Designing a minibinder against a DUF6932 family protein

The target was a DUF6932 family protein from Rhodobacterales, or possibly one domain of it.

Target sequence: MIRIKFDYAPILAPGRHNVSKSEFTRLFVTGRGPRRLELNFSLHKLMLELEALGILCEVWVNGSFACEKQSPSDVDVVVVVWHEVFVSLSNAAKDFLYTLQVPEEKYDGCIDAFLCVEYPKDHELYEYDNPEDWAQTFGSENSDEWLKGFAVLEIGTQS

Starting binder: SSIIKEAIKKVIKKNGKKATIEEILSFDDEDLDFFSPIDKEDLADFIAQNDDFILDDDEVYIIDN

Computed backbone of the complex, before any changes:
Amino acid sequence: MIRIKFDYAPILAPGRHNVSKSEFTRLFVTGRGPRRLELNFSLHKLMLELEALGILCEVWVNGSFACEKQSPSDVDVVVVVWHEVFVSLSNAAKDFLYTLQVPEEKYDGCIDAFLCVEYPKDHELYEYDNPEDWAQTFGSENSDEWLKGFAVLEIGTQS
Amino acid sequence: SSIIKEAIKKVIKKNGKKATIEEILSFDDEDLDFFSPIDKEDLADFIAQNDDFILDDDEVYIIDN
């Protein structure tokens, strides 16, 4: 048989929701069971590693973690990095970002991450990789019956 | 091997051979401060489900074999 995926009610209203680490924890983790606590430890470790490497970025969270599913298997994230920031990163920081896309290599498979390098609309690479396509996927595409919000955690620019 | 397990083990080892759930939650460690607020029942449930630990009358021990 084909794998069957069930839709769950979204926690956030449709659209983009900038949240602090503590707001994120209150919304998605606190009182929601031990699996979400475990996953949140991995997510915060990811954020600490991004900060330690000086990677100025946003972490976008969607998937079953952003829905009312009680025991999600992982946290789906997109790490969004402005192209001028990306070009200036050390080789170690770039290697970290590329390795994130192989989830079994980090965080015991708890984090399913993708890298999005953000370009301005008039840049020649804009049409091949852009955050608007990810926002469409995360915010409105999960199921015909449900429009979903996604959470945004800022790294390296705010407390 | 998981991040949460190692954080809990670190706290228990710094506390001695054991720690209560409340002692773990109140431990002054940067690794746990980043995850606040931690729900007491969520932590207890995690520990109880995990083979690395024994939870006996609110006291948590590490299983080393």

All structures and binding effects here were predicted from computer models, and none was measured.

1. The first mutant was S1G+S2E+D39E+L43I. Binder Ser1 and Ser2 had grazed target Asp108, while Asp39 lay against target Gly31 and Leu43 against target Leu37. Computed binding went down, so the starting design remained the current lead. The first two residues gained hydrogen bonds, but Ile43 hardly reached target Leu37 and binder Asp42 lost its bond to target Gly33, which may have outweighed the gains.

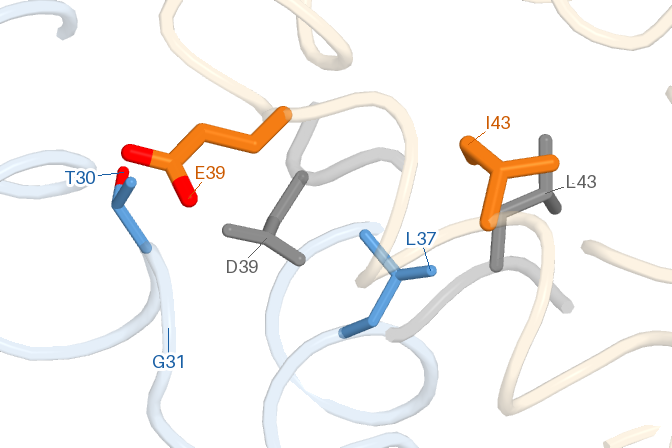
D39E and L43I with target Thr30, Gly31 and Leu37; old side chains are gray, new ones orange and target residues blue. In every panel, a dashed line is a polar contact in that particular model; the description keeps to bonds found in a majority of the models.

2. F35L+L43V changed binder Phe35, which rested on target Phe41 and His44, and Leu43, which met target Leu37. The pair was predicted to be strongly deleterious. No reliable bound arrangement emerged; both smaller side chains may have left hydrophobic surface uncovered.

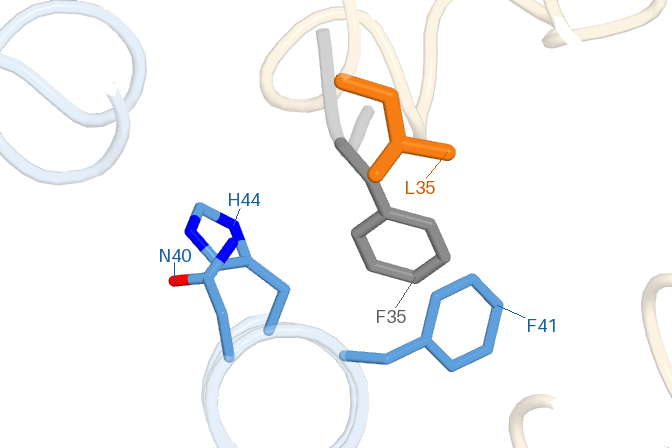
F35L beside target Asn40, Phe41 and His44.

3. In I4T+F35Q+P37Y+F46L, binder Ile4 and Phe35 had shared target Phe41, Pro37 had touched target Thr25, Arg26 and Thr30, and Phe46 had covered target Pro34 and Glu38. The mutant was far inferior by the score and could not be docked with confidence. Putting polar groups in place of two hydrophobic contacts was one plausible cause.

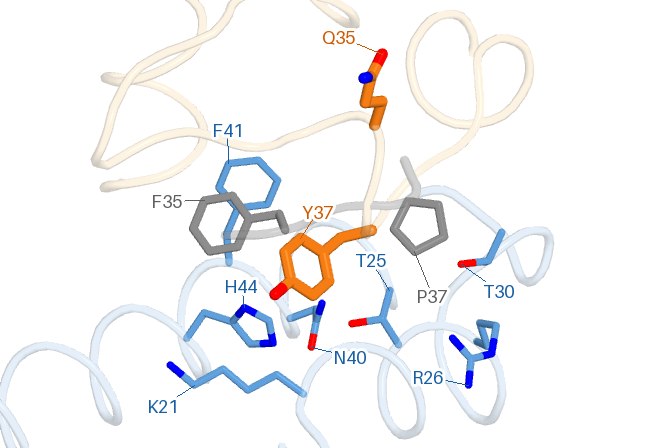
P37Y and F35Q laid onto the earlier design's pose, near target Thr25, Thr30, Phe41 and His44.

4. L32W+D42G replaced binder Leu32, against target Phe41, and Asp42, which hydrogen-bonded to the backbone of target Gly31 and Gly33. Computed binding fell sharply, and the model found no convincing complex. Glycine lacks the carboxylate for those bonds and can loosen a helix, though tryptophan's bulk may also have mattered.

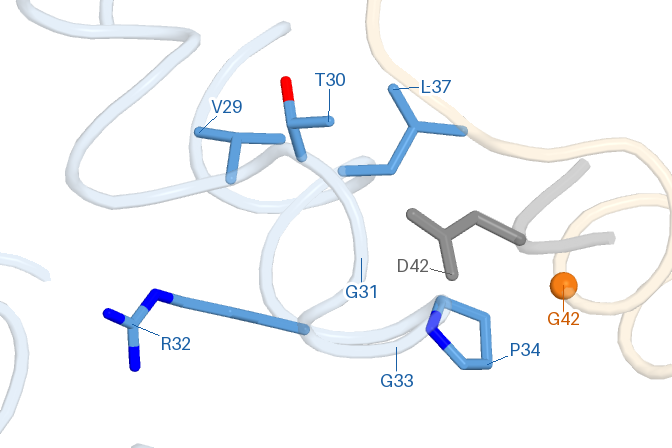
D42G beside the target stretch from Val29 to Pro34, and Leu37.

5. Next came I4F+F46Y+Q49D+N50K. Binder Ile4 had contacted target Leu37, Glu38 and Phe41, and Phe46 target Pro34 and Glu38; Gln49 only brushed target Pro34, and Asn50 had no stable partner. The combination was predicted to be beneficial and became the current lead. Phe4 laid a larger surface over the same residues, while Tyr46 reached target Leu37 and hydrogen-bonded to Glu38. Both aromatics may have helped, but neither was tested alone.

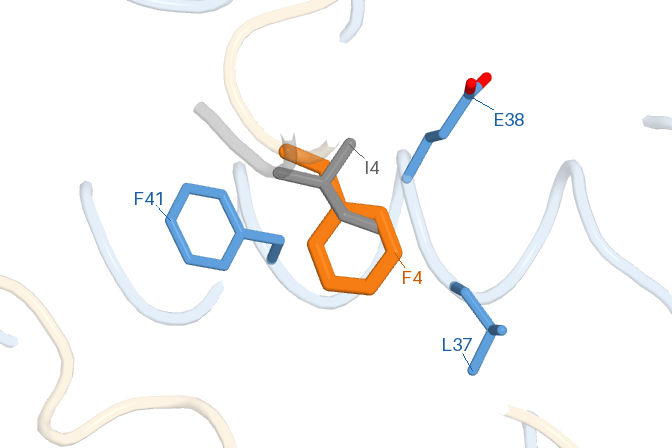
I4F against target Leu37, Glu38 and Phe41.

6. F34Y+D39T altered two binder loop residues: Phe34, on target Phe41, His44 and Leu48, and Asp39, at the fringe of target Thr30. The result was predicted to be neutral, and the lead stayed. Tyr34 traded target His44 for Lys45, and Thr39 remained peripheral, suggesting that the added hydroxyls had little to offer.

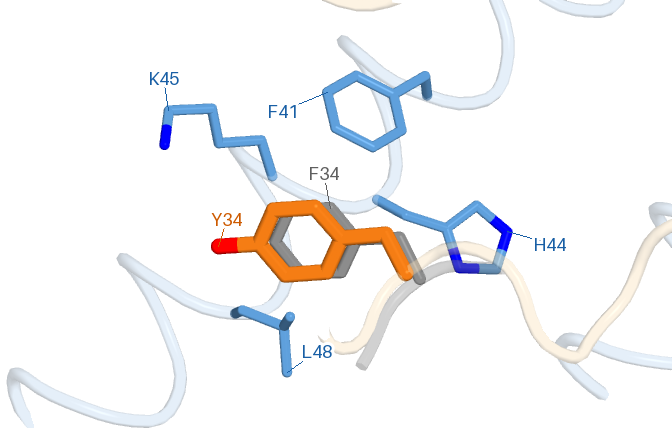
F34Y with target Phe41, His44, Lys45 and Leu48.

7. The mutant I3L+F4M+F34Y+A44L changed binder Ile3, on target Phe41, Ser42 and Asp108, along with Phe4 and Phe34, which also met Phe41, and the noncontacting Ala44. It was expected to reduce affinity and was dropped. Leu3 exchanged target Ser42 for Tyr107, and the other three kept their previous contacts or lack of them, leaving the loss without a clear explanation.

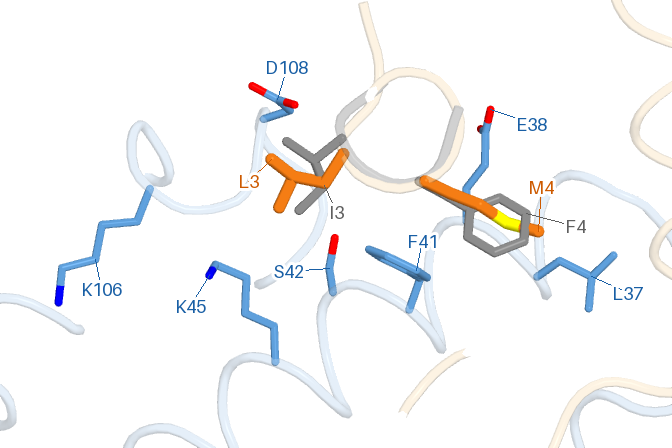
I3L and F4M near target Leu37, Glu38, Phe41 and Asp108.

8. I3P+P37G removed binder Ile3, whose backbone hydrogen-bonded to target Asp108, and Pro37, which leaned on target Thr25. These swaps were predicted to diminish binding. The binder shifted, Pro3 lost the Asp108 bond, and Gly37 only skimmed target Thr30. Proline has no amide hydrogen to donate, and glycine may have slackened the loop.

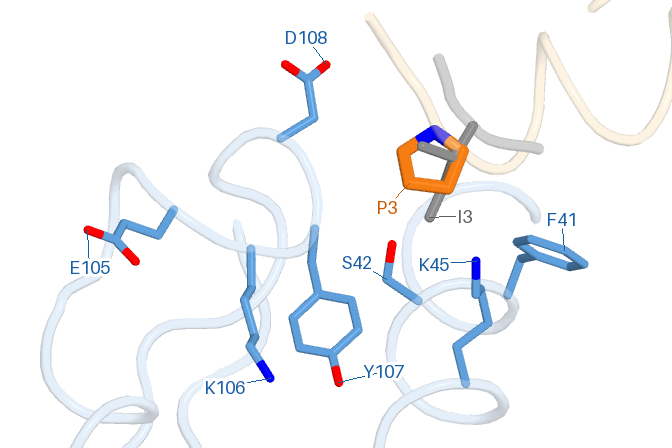
I3P near target Phe41, Ser42, Tyr107 and Asp108.

9. F4L+D42E involved binder Phe4, over target Leu37, Glu38 and Phe41, and Asp42, which touched target Thr30 and Leu37 and bonded to the Gly31 backbone. Computed binding went down steeply. Leu4 kept the same partners; Glu42 added a bond to the target Arg32 backbone but left Leu37. The longer acid may have fitted this loop poorly despite the extra bond.

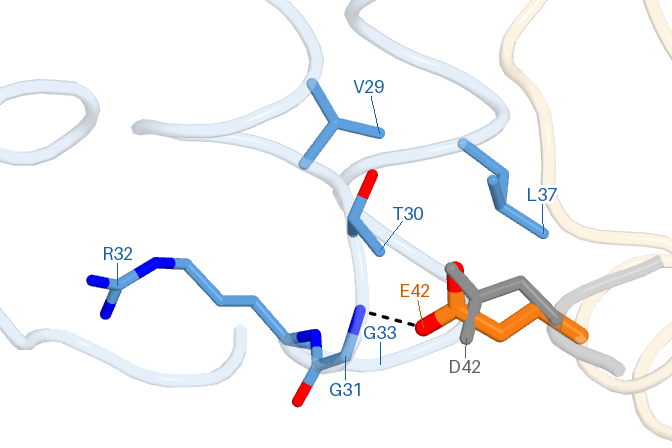
D42E with target Thr30, Gly31, Arg32 and Leu37.

10. In D33G+F34Y, binder Asp33 had lacked a steady contact, whereas Phe34 had met target Phe41, His44 and Leu48. The mutant was level with the current lead by the score and was not kept. Of those partners Tyr34 retained only Leu48, hinting that this ring was not a main anchor.

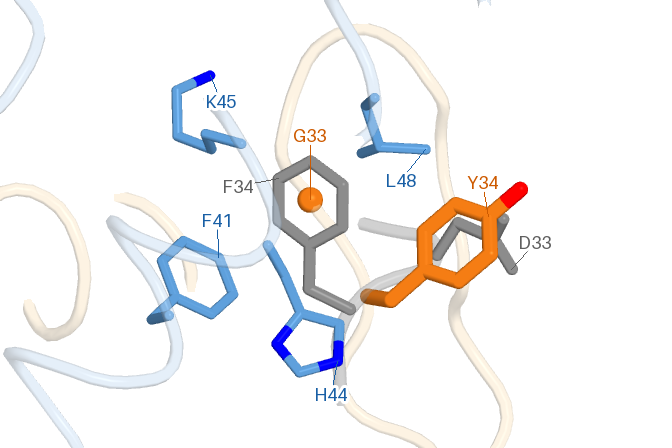
F34Y and D33G near target Phe41, His44, Lys45 and Leu48.

11. S1N+Y46W swapped binder Ser1, marginally near target Asp108, and Tyr46, which spanned target Pro34, Leu37 and Glu38. The pair was predicted to be deleterious. Trp46 still hydrogen-bonded to target Glu38 but no longer reached Leu37, so tyrosine's shape probably suited this spot better.

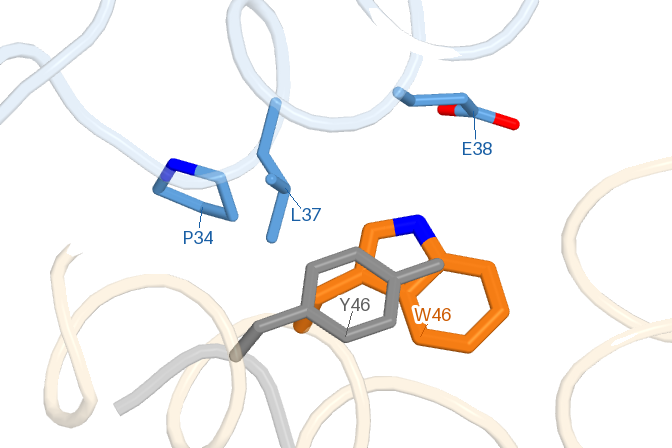
Y46W against target Pro34, Leu37 and Glu38.

12. I3L+F4M+D28F+I38F changed binder Ile3 and Phe4, both on target Phe41, the noncontacting Asp28, and Ile38, on target Leu37. A large reduction in affinity was expected. Phe28 reached target Phe41, but the binder moved, Met4 lost target Glu38, and binder Phe34 lost Phe41. The added rings may have disturbed the existing fit.

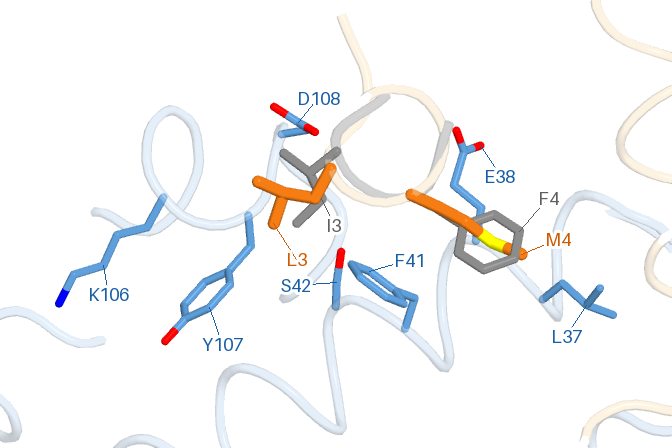
I3L and F4M with target Leu37, Glu38, Phe41 and Tyr107.

13. In S2T+I3L+F34Y+D56I, binder Ser2 had hydrogen-bonded to target Glu38, Ile3 and Phe34 had flanked target Phe41, and Asp56 had made no lasting contact. Computed binding stayed about level, and the lead was unchanged. Thr2 lost the hydrogen bond, while Leu3 and Tyr34 held on to Phe41. Their tolerance here suggested that F4M or A44L had hurt mutant 7.

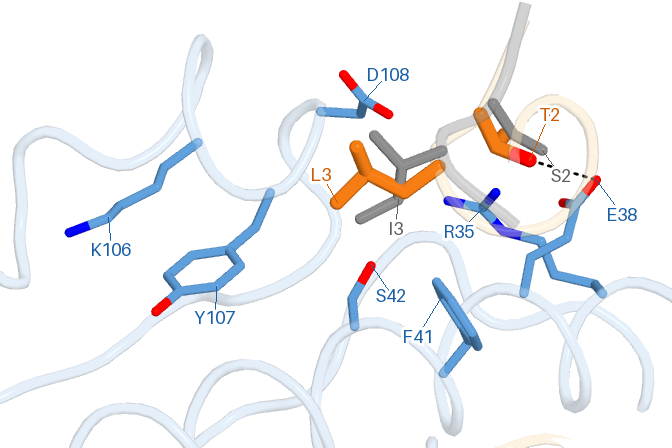
I3L and S2T near target Glu38, Phe41, Tyr107 and Asp108.

14. I3F+F4L+A7V+D33L replaced three residues of the binder's first helix, all touching target Phe41, and Asp33, which had no regular partner. The set was predicted to be neutral and was not adopted. The binder shifted and Phe3 lost target Asp108, but positions 3, 4 and 7 still covered Phe41, apparently accepting varied hydrophobic shapes. Leu4's presence here made D42E the likelier liability in mutant 9.

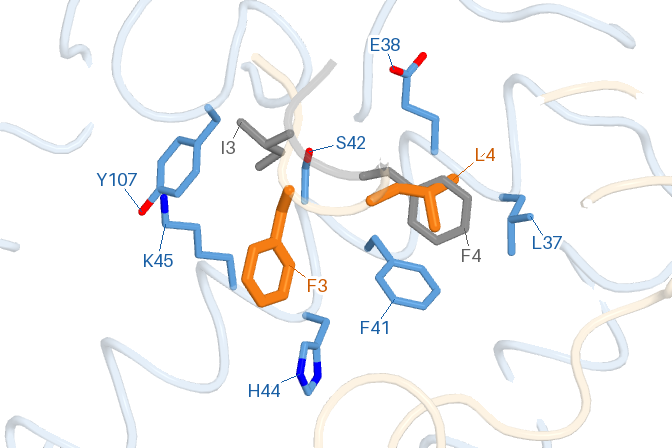
I3F and F4L with target Leu37, Glu38, Phe41 and Lys45.

15. D49N+K50E altered binder Asp49 and Lys50, in glancing contact with target Pro34 and Glu38, respectively. Predicted affinity was essentially unchanged, and the lead stood. Asn49 made no steady contact, and Glu50 put like charge near target Glu38, perhaps tolerated because water screens charges at an interface's edge.

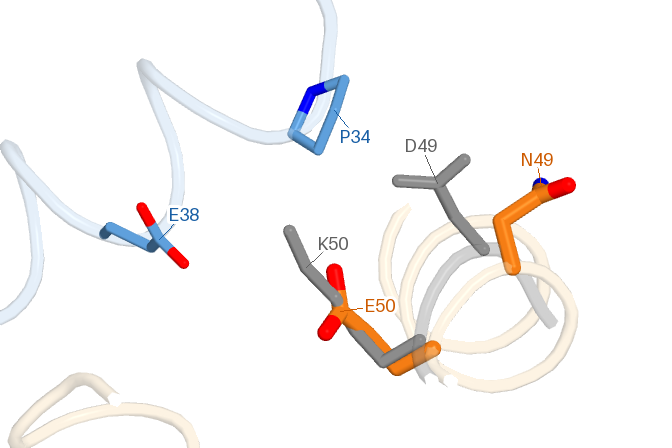
K50E and D49N near target Pro34 and Glu38.

16. S2R+F4Q+P37Q+K50N changed binder Ser2, Phe4 and Lys50, all adjoining target Glu38, and Pro37, on target Thr25. It was predicted to diminish binding greatly, and no trustworthy placement was found. As in mutant 3, a polar residue at position 4 and the loss of Pro37 were both suspects.

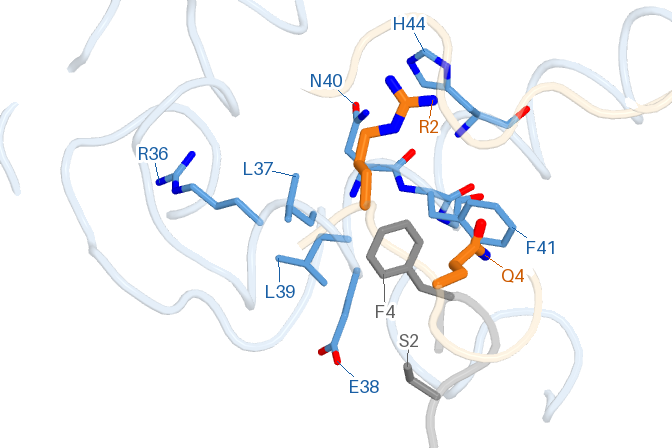
F4Q and S2R laid onto the earlier design's pose, near target Leu37, Glu38 and Phe41.

17. A7L+S36F enlarged binder Ala7, which touched target Phe41, and loop residue Ser36, which had no consistent contact. The pair was predicted to boost binding and became the current lead. Leu7 stayed on Phe41, while Phe36 nestled against target Leu37, Asn40, Phe41 and His44. That added packing probably helped, although the two swaps were never separated.

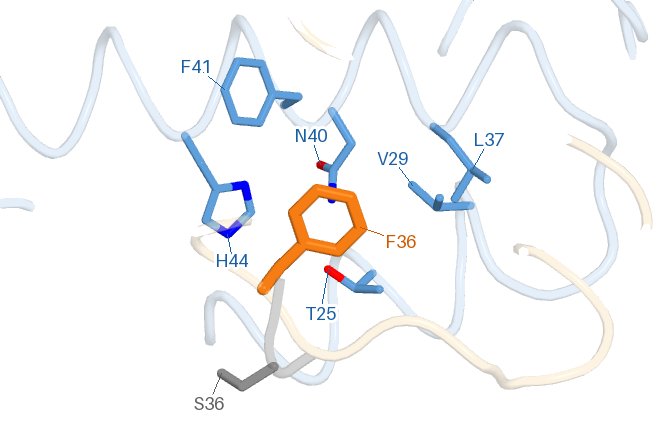
S36F with target Leu37, Asn40, Phe41 and His44.

18. In S2T+I3L+I8L+D39P, binder Ser2 had brushed target Glu38 and Asp108, Ile3 had met target Phe41 and Asp108, Asp39 had grazed target Thr30, and Ile8 had no steady partner. The mutant was markedly inferior by the score. Thr2, Leu3 and Pro39 gained contacts, but binder Phe36 lost target Leu37. Since S2T and I3L were tolerated in mutant 13, Pro39 may have distorted the loop, though I8L could not be excluded.

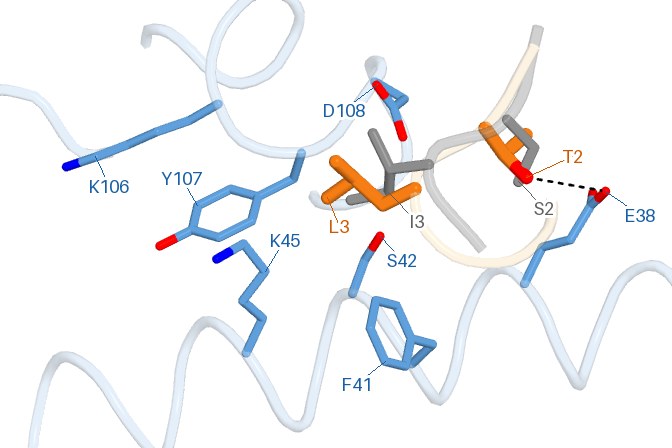
I3L and S2T with target Glu38, Phe41, Lys45 and Asp108.

The best design was mutant 17, carrying I4F+A7L+S36F+F46Y+Q49D+N50K. Its interface was modelled with confidence, and its predicted binding was far better than the starting design's.

Final binder: SSIFKELIKKVIKKNGKKATIEEILSFDDEDLDFFFPIDKEDLADYIADKDDFILDDDEVYIIDN

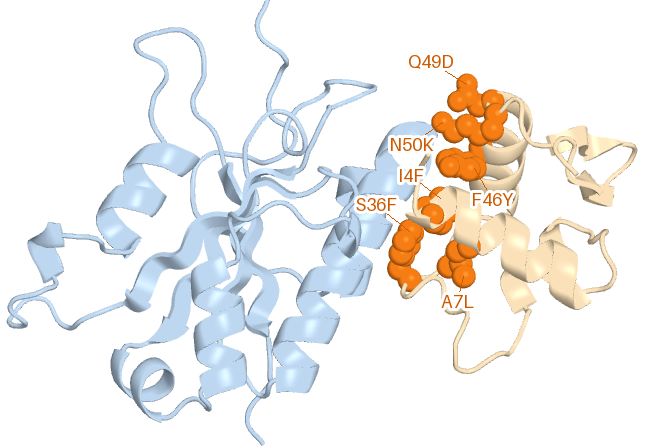
The whole final complex, with the target pale blue, the binder pale orange and side chains that differ from the start as orange spheres.

The predictions favored hydrophobic cover for the target helix bearing Leu37 and Phe41. Binder Ile3, Phe4 and Leu7 supplied it from the first helix, and the aromatic Phe35 and Phe36 from a loop, also reaching target His44. Polar anchors accompanied this packing: the backbone at binder position 3 bonded to target Asp108, the short acid Asp42 to the target Gly31 backbone, and Tyr46 to target Glu38. Binder Lys50 formed a salt bridge with Glu38 in the final model, though reversing its charge had earlier mattered little.

The predictions disfavored mutants with polar residues at binder position 4, proline at 3 or 39, tryptophan at 46, or replacements for Phe35, Pro37, Asp42 or Leu43. Because swaps always came in groups, each of these preferences remained an inference.